The target is a DUF4325 domain-containing protein from Leuconostoc, possibly a single domain of it.

Target sequence: MIVYVHDIVEDSFSPIFGKLLWQEVEKNGNVVRESEITLDFYGIDGFTTLFFNAMFIEIKEKYAKEQALKIIDKIIIKNIGDNDVKTFYRSQRGIKSKIDPENV

Starting minibinder: SEELLRKIASALEALEQSDPEDAIDDSKKLIDRLRKMYDSLDEDERRSVNTIISELRFIIKEAREEAESQ

The two are predicted to dock like this:
């Protein structure tokens, strides 16, 4: 499935919109059954870790450990600026560590 | 614009609770956004932006000092 981020969120920095983005993804389709979840960032930039952390926390809180990690690995980002790419993957790494803290 | 500025001001508290590296990176992005919109704002909004930028710079300074102390 493909989700157009700019159609959903009012800004790129507020945690409430990171949370809203994931809620709209779940309304768009069955994230457990989807093979890929594409987030298209065309037309919007300046994303914070506050935003992406809030999005990833929704996944961590709703799904069991293995399912949450599988869902996160299905997320494909498109049309995203270089500075926002780094912020996204930093937030992704951070949430994965919280979901699976047994990585030593 | 006033709504947007209020949202950015609300983010300041969350930034103070963030990891130092996150707080620095996020604060820089918010400063950059505020600077880009500055010329389109009225005088009252510009004063609010100047205050918010000062607070974001203070957050960056405190986060850098915390990182150096470890």
């Amino acid at each position: 499935m493909i989700v157009y981020v700019h159609d959903i969120v009012e800004d790129s920095f507020s945690p409430i919109f990171g949370k809203l983005l994931w809620q709209e993804v779940e309304k768009n389709g069955n994230v457990v059954r989807e093979s890929e979840i594409t987030l298209d960032f065309y037309g919007i930039d300046g994303f914070t870790t506050l935003f992406f952390n809030a999005m990833f926390i929704e996944i961590k809180e709703k799904y069991a450990k293995e399912q949450a990690l599988k869902i996160i690995d299905k997320i494909i980002i498109k049309n995203i600026g270089d500075n926002d790419v780094k912020t996204f993957y930093r937030s992704q790494r951070g949430i994965k560590s919280k979901i699976d803290p047994e990585n030593v | 614009s006033e709504e947007l500025l209020r949202k950015i001001a609300s983010a300041l508290e969350a930034l103070e609770q963030s990891d130092p590296e996150d707080a620095i990176d996020d604060s820089k992005k918010l400063i950059d956004r505020l600077r880009k919109m500055y010329d389109s704002l009225d005088e009252d909004e510009r004063r609010s932006v100047n205050t918010i930028i000062s607070e974001l710079r203070f957050i960056i300074k405190e986060a850098r000092e915390e990182a150096e102390s470890q």

The structures and binding effects here are model predictions, so experiments might show something different.

The first trial, Lys29Arg in the binder's second helix, is predicted to impair binding. Lys29 hydrogen-bonds to the target's Thr87 and the backbone of Phe47 and Asn83, and forms a salt bridge with Asp84. Arginine keeps these links but no longer nestles against Gly46 and Phe47. Although hydrogen bonds appear elsewhere, the bulkier tip seems to fit less well. The starting design remains the incumbent, the best design so far.

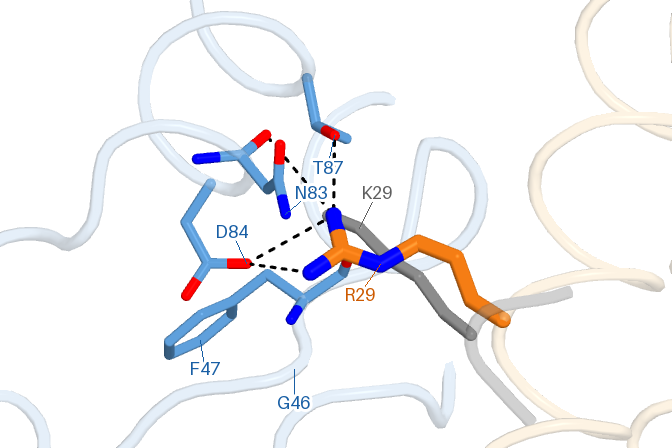
Lys29Arg beside the target's Gly46, Phe47, Asn83, Asp84 and Thr87, with the old side chain gray, the new one orange and target residues blue. Only one of the repeated predictions is pictured each time, with dashes for its possible hydrogen bonds; the text follows the consensus of the predictions, so the two can differ.

Relative to the incumbent, Ala14Leu in the first helix makes the predicted interaction stronger. Both side chains touch the target's Leu50, but leucine offers more nonpolar surface and plausibly covers it better. The binder's Arg33 loses a hydrogen bond to the backbone of target Asp45, yet the edited design wins and becomes the incumbent.

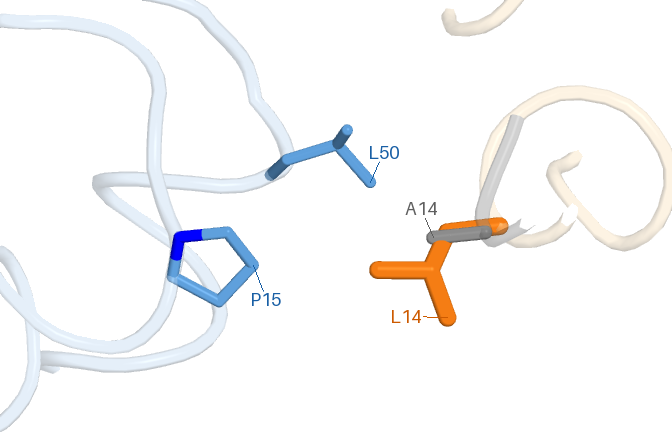
Ala14Leu with the target's Pro15 and Leu50.

According to the prediction, Leu4Phe makes the binder worse at holding the target. Either residue reaches the target's Phe13 from the first helix. The binder's Arg33 regains its bond to Asp45 but loses touch with Phe13, so the new ring may disturb the packing around that shared partner. Leucine stays.

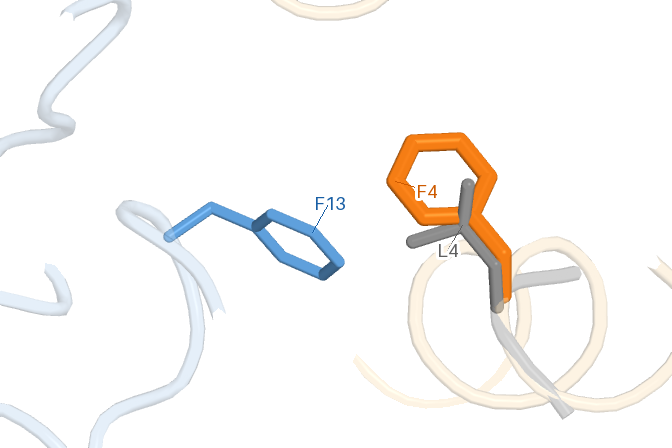
Leu4Phe with the target's Phe13.

With Arg33Glu in the second helix, the binder is expected to bind much less strongly. Arginine hydrogen-bonds to the target's Ser12 and lies against Phe13, whereas glutamate keeps only the Phe13 contact. Putting a negative charge near the target's acidic loops probably adds to the cost. A new salt bridge from binder Lys36 to target Asp45 does not compensate, and the edit is dropped.

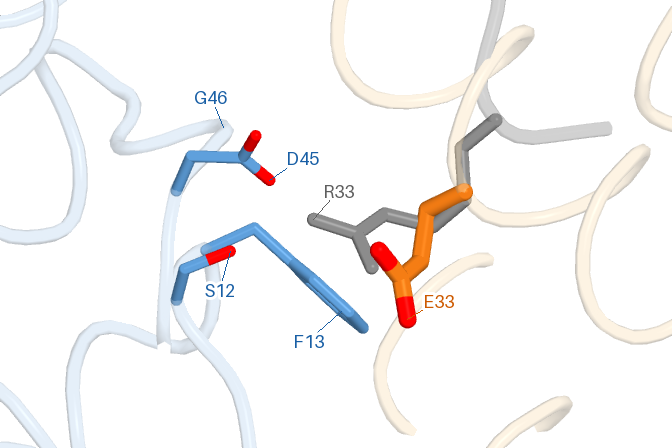
Arg33Glu with the target's Ser12, Phe13, Asp45 and Gly46.

Leu15Phe, in the first helix, is predicted to impair binding severely. Phenylalanine touches the target's Leu50 just as leucine does, so the contacts alone do not explain the loss. A rigid ring may be too bulky for the space. The incumbent stands.

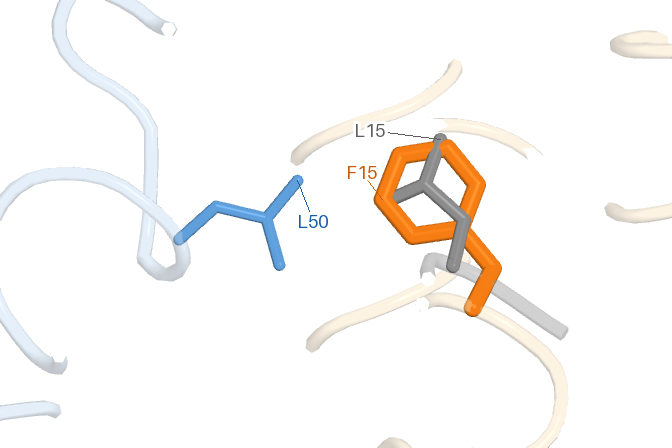
Leu15Phe with the target's Leu50.

At the same position, Leu15Gly makes the modelled interaction far weaker than the incumbent's. Glycine has no side chain to meet Leu50 and tends to destabilize helices. The binder shifts: Leu4 and Ile8 leave the target's Phe13, and Lys7 loses its salt bridge to Asp11. Binder residues Arg6 and Glu13 find new contacts, but these do not make up the loss. Leu15 is retained, and its side chain apparently helps seat the helix.

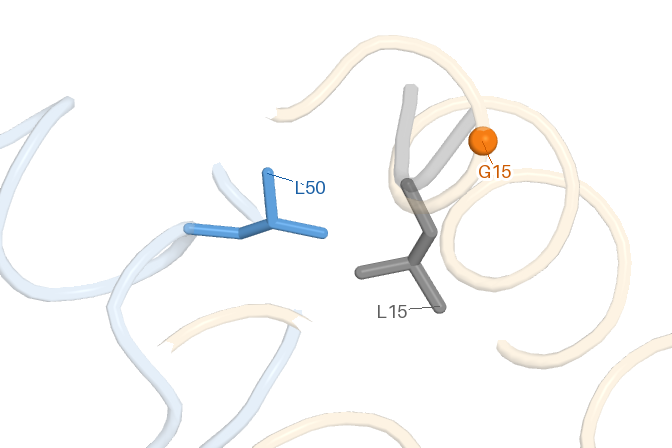
Leu15Gly with the target's Leu50.

The prediction is that Ile8Asn leaves the binder much worse at holding the target. Both residues contact the target's Phe13 from the first helix. The likely problem is that asparagine brings a polar amide into a nonpolar patch, where it gives up water without gaining a hydrogen bond to the target. Isoleucine stays.

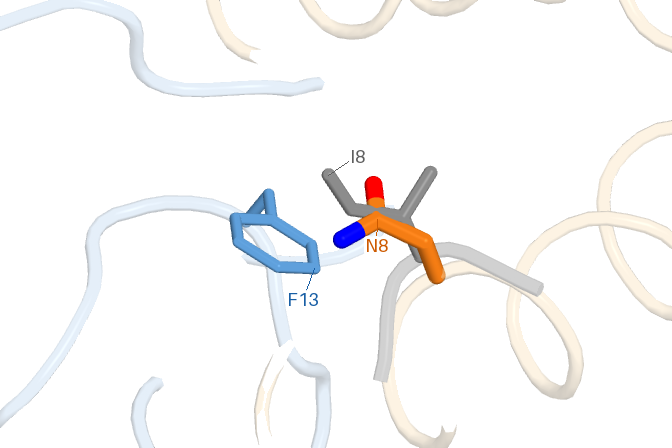
Ile8Asn with the target's Phe13.

Edited by Glu66Val, the binder should bind about as strongly, according to the model. This position in the third helix makes no lasting contact with the target in either form. Elsewhere, binder Glu21 loses a salt bridge to target Arg90 at no evident cost. The edit is not kept.

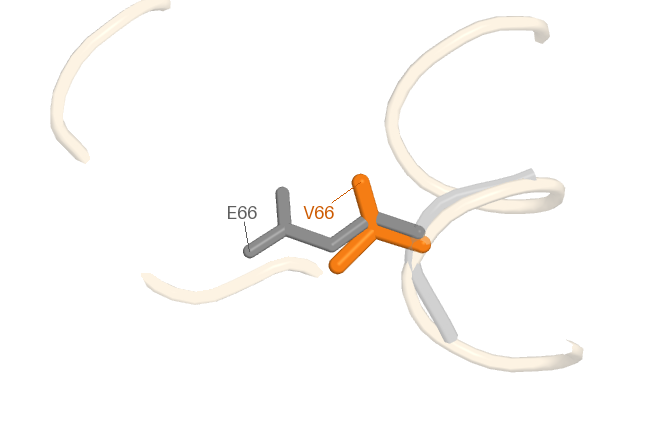
Glu66Val, with no target residue close enough to be drawn.

Asp26Ile, in the second helix, is expected to do great harm to binding. Asp26 sits against the target's Thr48 and Thr49, hydrogen-bonding to the Thr49 side chain and the backbone of Thr49 and Leu50. These last residues begin a target helix, where exposed backbone NH groups suit a carboxylate. Isoleucine cannot accept such bonds, and the model no longer places the binder with confidence. The edit is discarded.

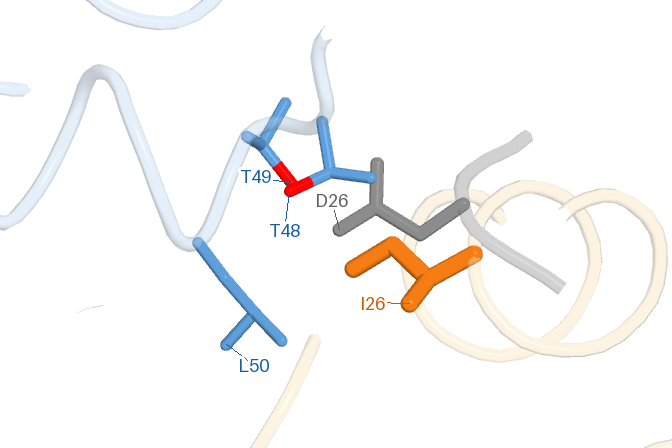
Asp26Ile with the target's Thr48, Thr49 and Leu50.

Compared with the incumbent, Asp26Phe makes the predicted interaction far weaker. Again no reliable bound arrangement emerges, so there are no new contacts to interpret. The failure of both a branched and an aromatic side chain suggests that nonpolar surface cannot replace this hydrogen-bonded anchor. Asp26 stays.

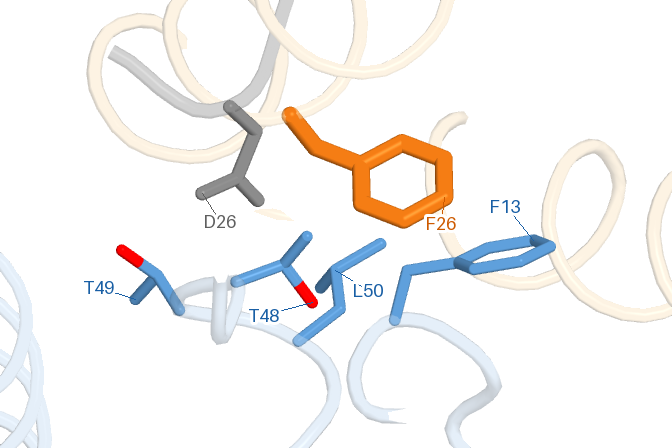
Asp26Phe with the target's Phe13, Thr48, Thr49 and Leu50.

Lys29Arg, now tried with Leu14 present, makes the binder much worse at holding the target in the prediction. Arginine preserves the links to the target's Asp84, Thr87 and Phe47 backbone. However, it loses the hydrogen bond to Asn83 and the close fit against Phe47 and Asn83. Charge alone seems insufficient at a site that suits lysine's compact tip, and lysine is kept.

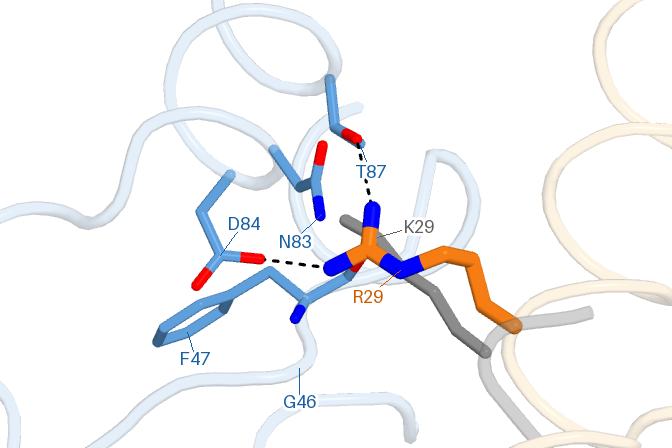
Lys29Arg with the target's Gly46, Phe47, Asn83, Asp84 and Thr87.

If the binder carries Lys29Glu, it is expected to bind far less strongly. Lysine's whole polar network disappears, leaving glutamate touching only the target's Gly46. A carboxylate cannot donate hydrogen bonds to backbone carbonyls and should be repelled by Asp84. Binder Arg33 gains a bond to the Gly46 backbone, but the incumbent holds its place.

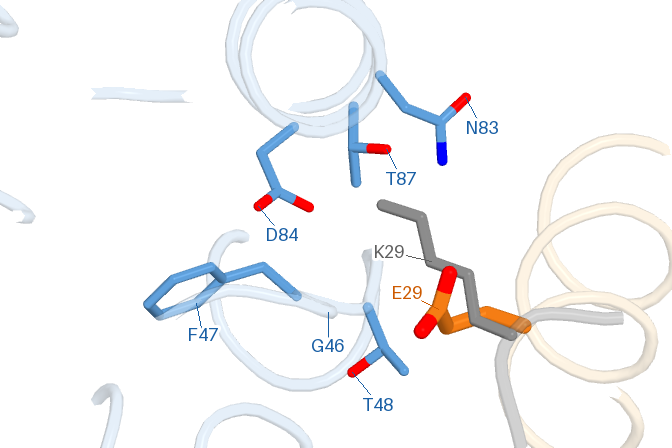
Lys29Glu with the target's Gly46, Phe47, Thr48, Asn83, Asp84 and Thr87.

Leu12Val, in the first helix, is predicted to improve binding. Neither side chain has a persistent contact with the target, though the binder's Arg33 recovers its hydrogen bond to the Asp45 backbone. The benefit is presumably indirect, perhaps through how the binder's helices settle together. This design becomes the incumbent.

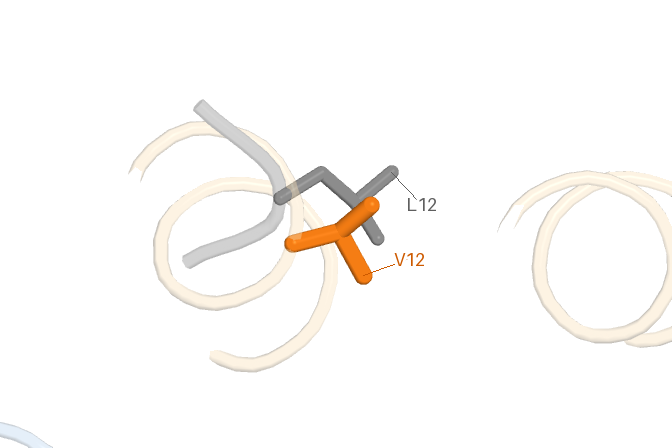
Leu12Val, with no target residue near enough to be shown.

Relative to that incumbent, Lys7Arg makes the computed interaction stronger. From the first helix, lysine forms salt bridges with the target's Glu10 and Asp11 and touches Phe13. Arginine keeps all this and also rests against Glu10 and Phe17. Its longer reach and flat guanidinium group plausibly suit a surface that mixes acids with aromatic rings. The edit is carried forward.

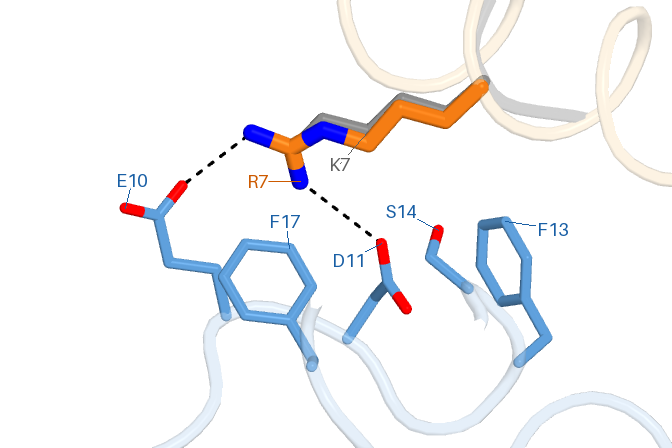
Lys7Arg with the target's Glu10, Asp11, Phe13, Ser14 and Phe17.

According to the prediction, Lys36Arg leaves the binder about equally good at holding the target. Lysine, in the second helix, does not steadily engage the target, while arginine forms a salt bridge with its Asp45. An ion pair at the rim may gain little because water competes for both charges. The incumbent is unchanged.

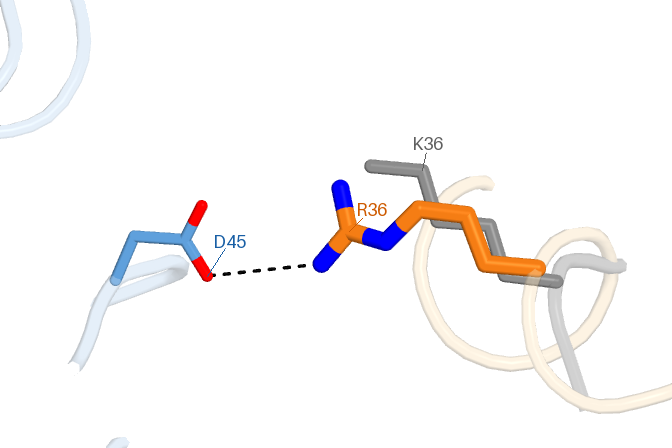
Lys36Arg with the target's Asp45.

With Leu15Val, the binder is expected to bind about as strongly as before. Valine maintains leucine's contact with the target's Leu50. Taken with the phenylalanine and glycine results, this suggests that the position needs a medium-sized aliphatic side chain. With no clear gain, leucine remains.

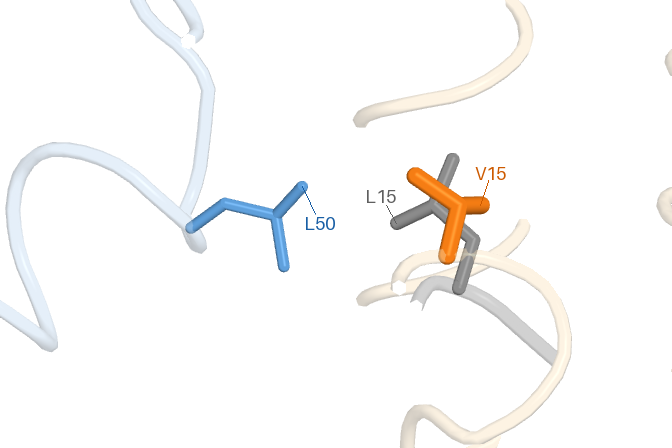
Leu15Val with the target's Leu50.

Ile8Ala makes little difference to predicted binding. Alanine still touches the target's Phe13, while binder Asp25 loses its packing against target Arg90. Since a small nonpolar residue is tolerated, the earlier penalty for asparagine more likely reflects polarity than lost bulk, although the incumbent has changed in between. The edit is not adopted.

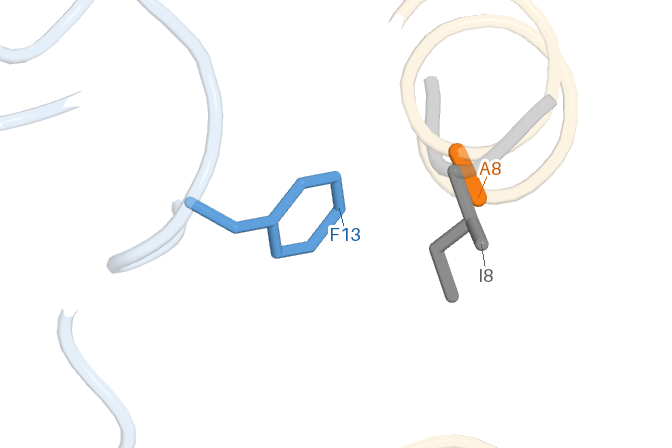
Ile8Ala with the target's Phe13.

The best design overall combines Lys7Arg, Leu12Val and Ala14Leu. It is predicted to bind far better than the starting design, with a confidently modelled interface.

Final sequence: SEELLRRIASAVELLEQSDPEDAIDDSKKLIDRLRKMYDSLDEDERRSVNTIISELRFIIKEAREEAESQ

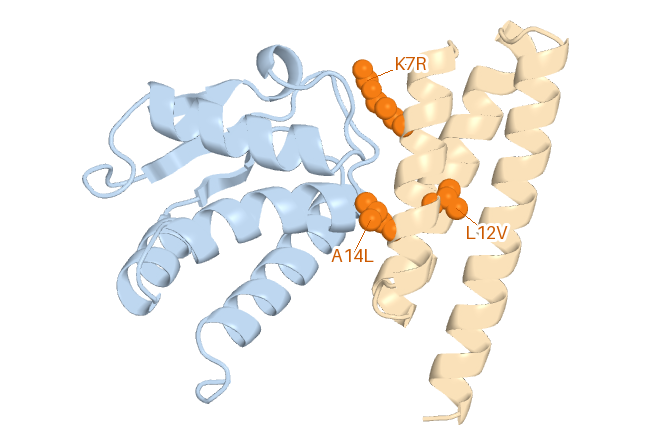
The whole final complex, with the target pale blue, the binder pale orange and the side chains that differ from the start as orange spheres.

Against this target, the predictions favor precise polar anchors on the binder's second helix: aspartate at 26 for the target's Thr49 and Leu50, lysine at 29 for the site around Phe47, Asn83, Asp84 and Thr87, and arginine at 33 for Ser12, Phe13 and Asp45. The binder's Glu21, Asp22 and Asp25 pair with target Arg90, and its Leu30 touches Phe13, though none of these was edited.

On the first helix, the predictions favor arginine at 7 for the target's acidic loop and neighboring rings, with aliphatic residues elsewhere. Leucine at 4 and isoleucine or alanine at 8 meet Phe13. Leucine at 14 covers Leu50 and, in the final design, Pro15, while leucine or valine at 15 also meets Leu50. Valine at 12 appears to help indirectly. The choices to avoid are phenylalanine at 4 or 15, glycine at 15, asparagine at 8, bulky nonpolar residues at 26, arginine at 29, and glutamate at 29 or 33.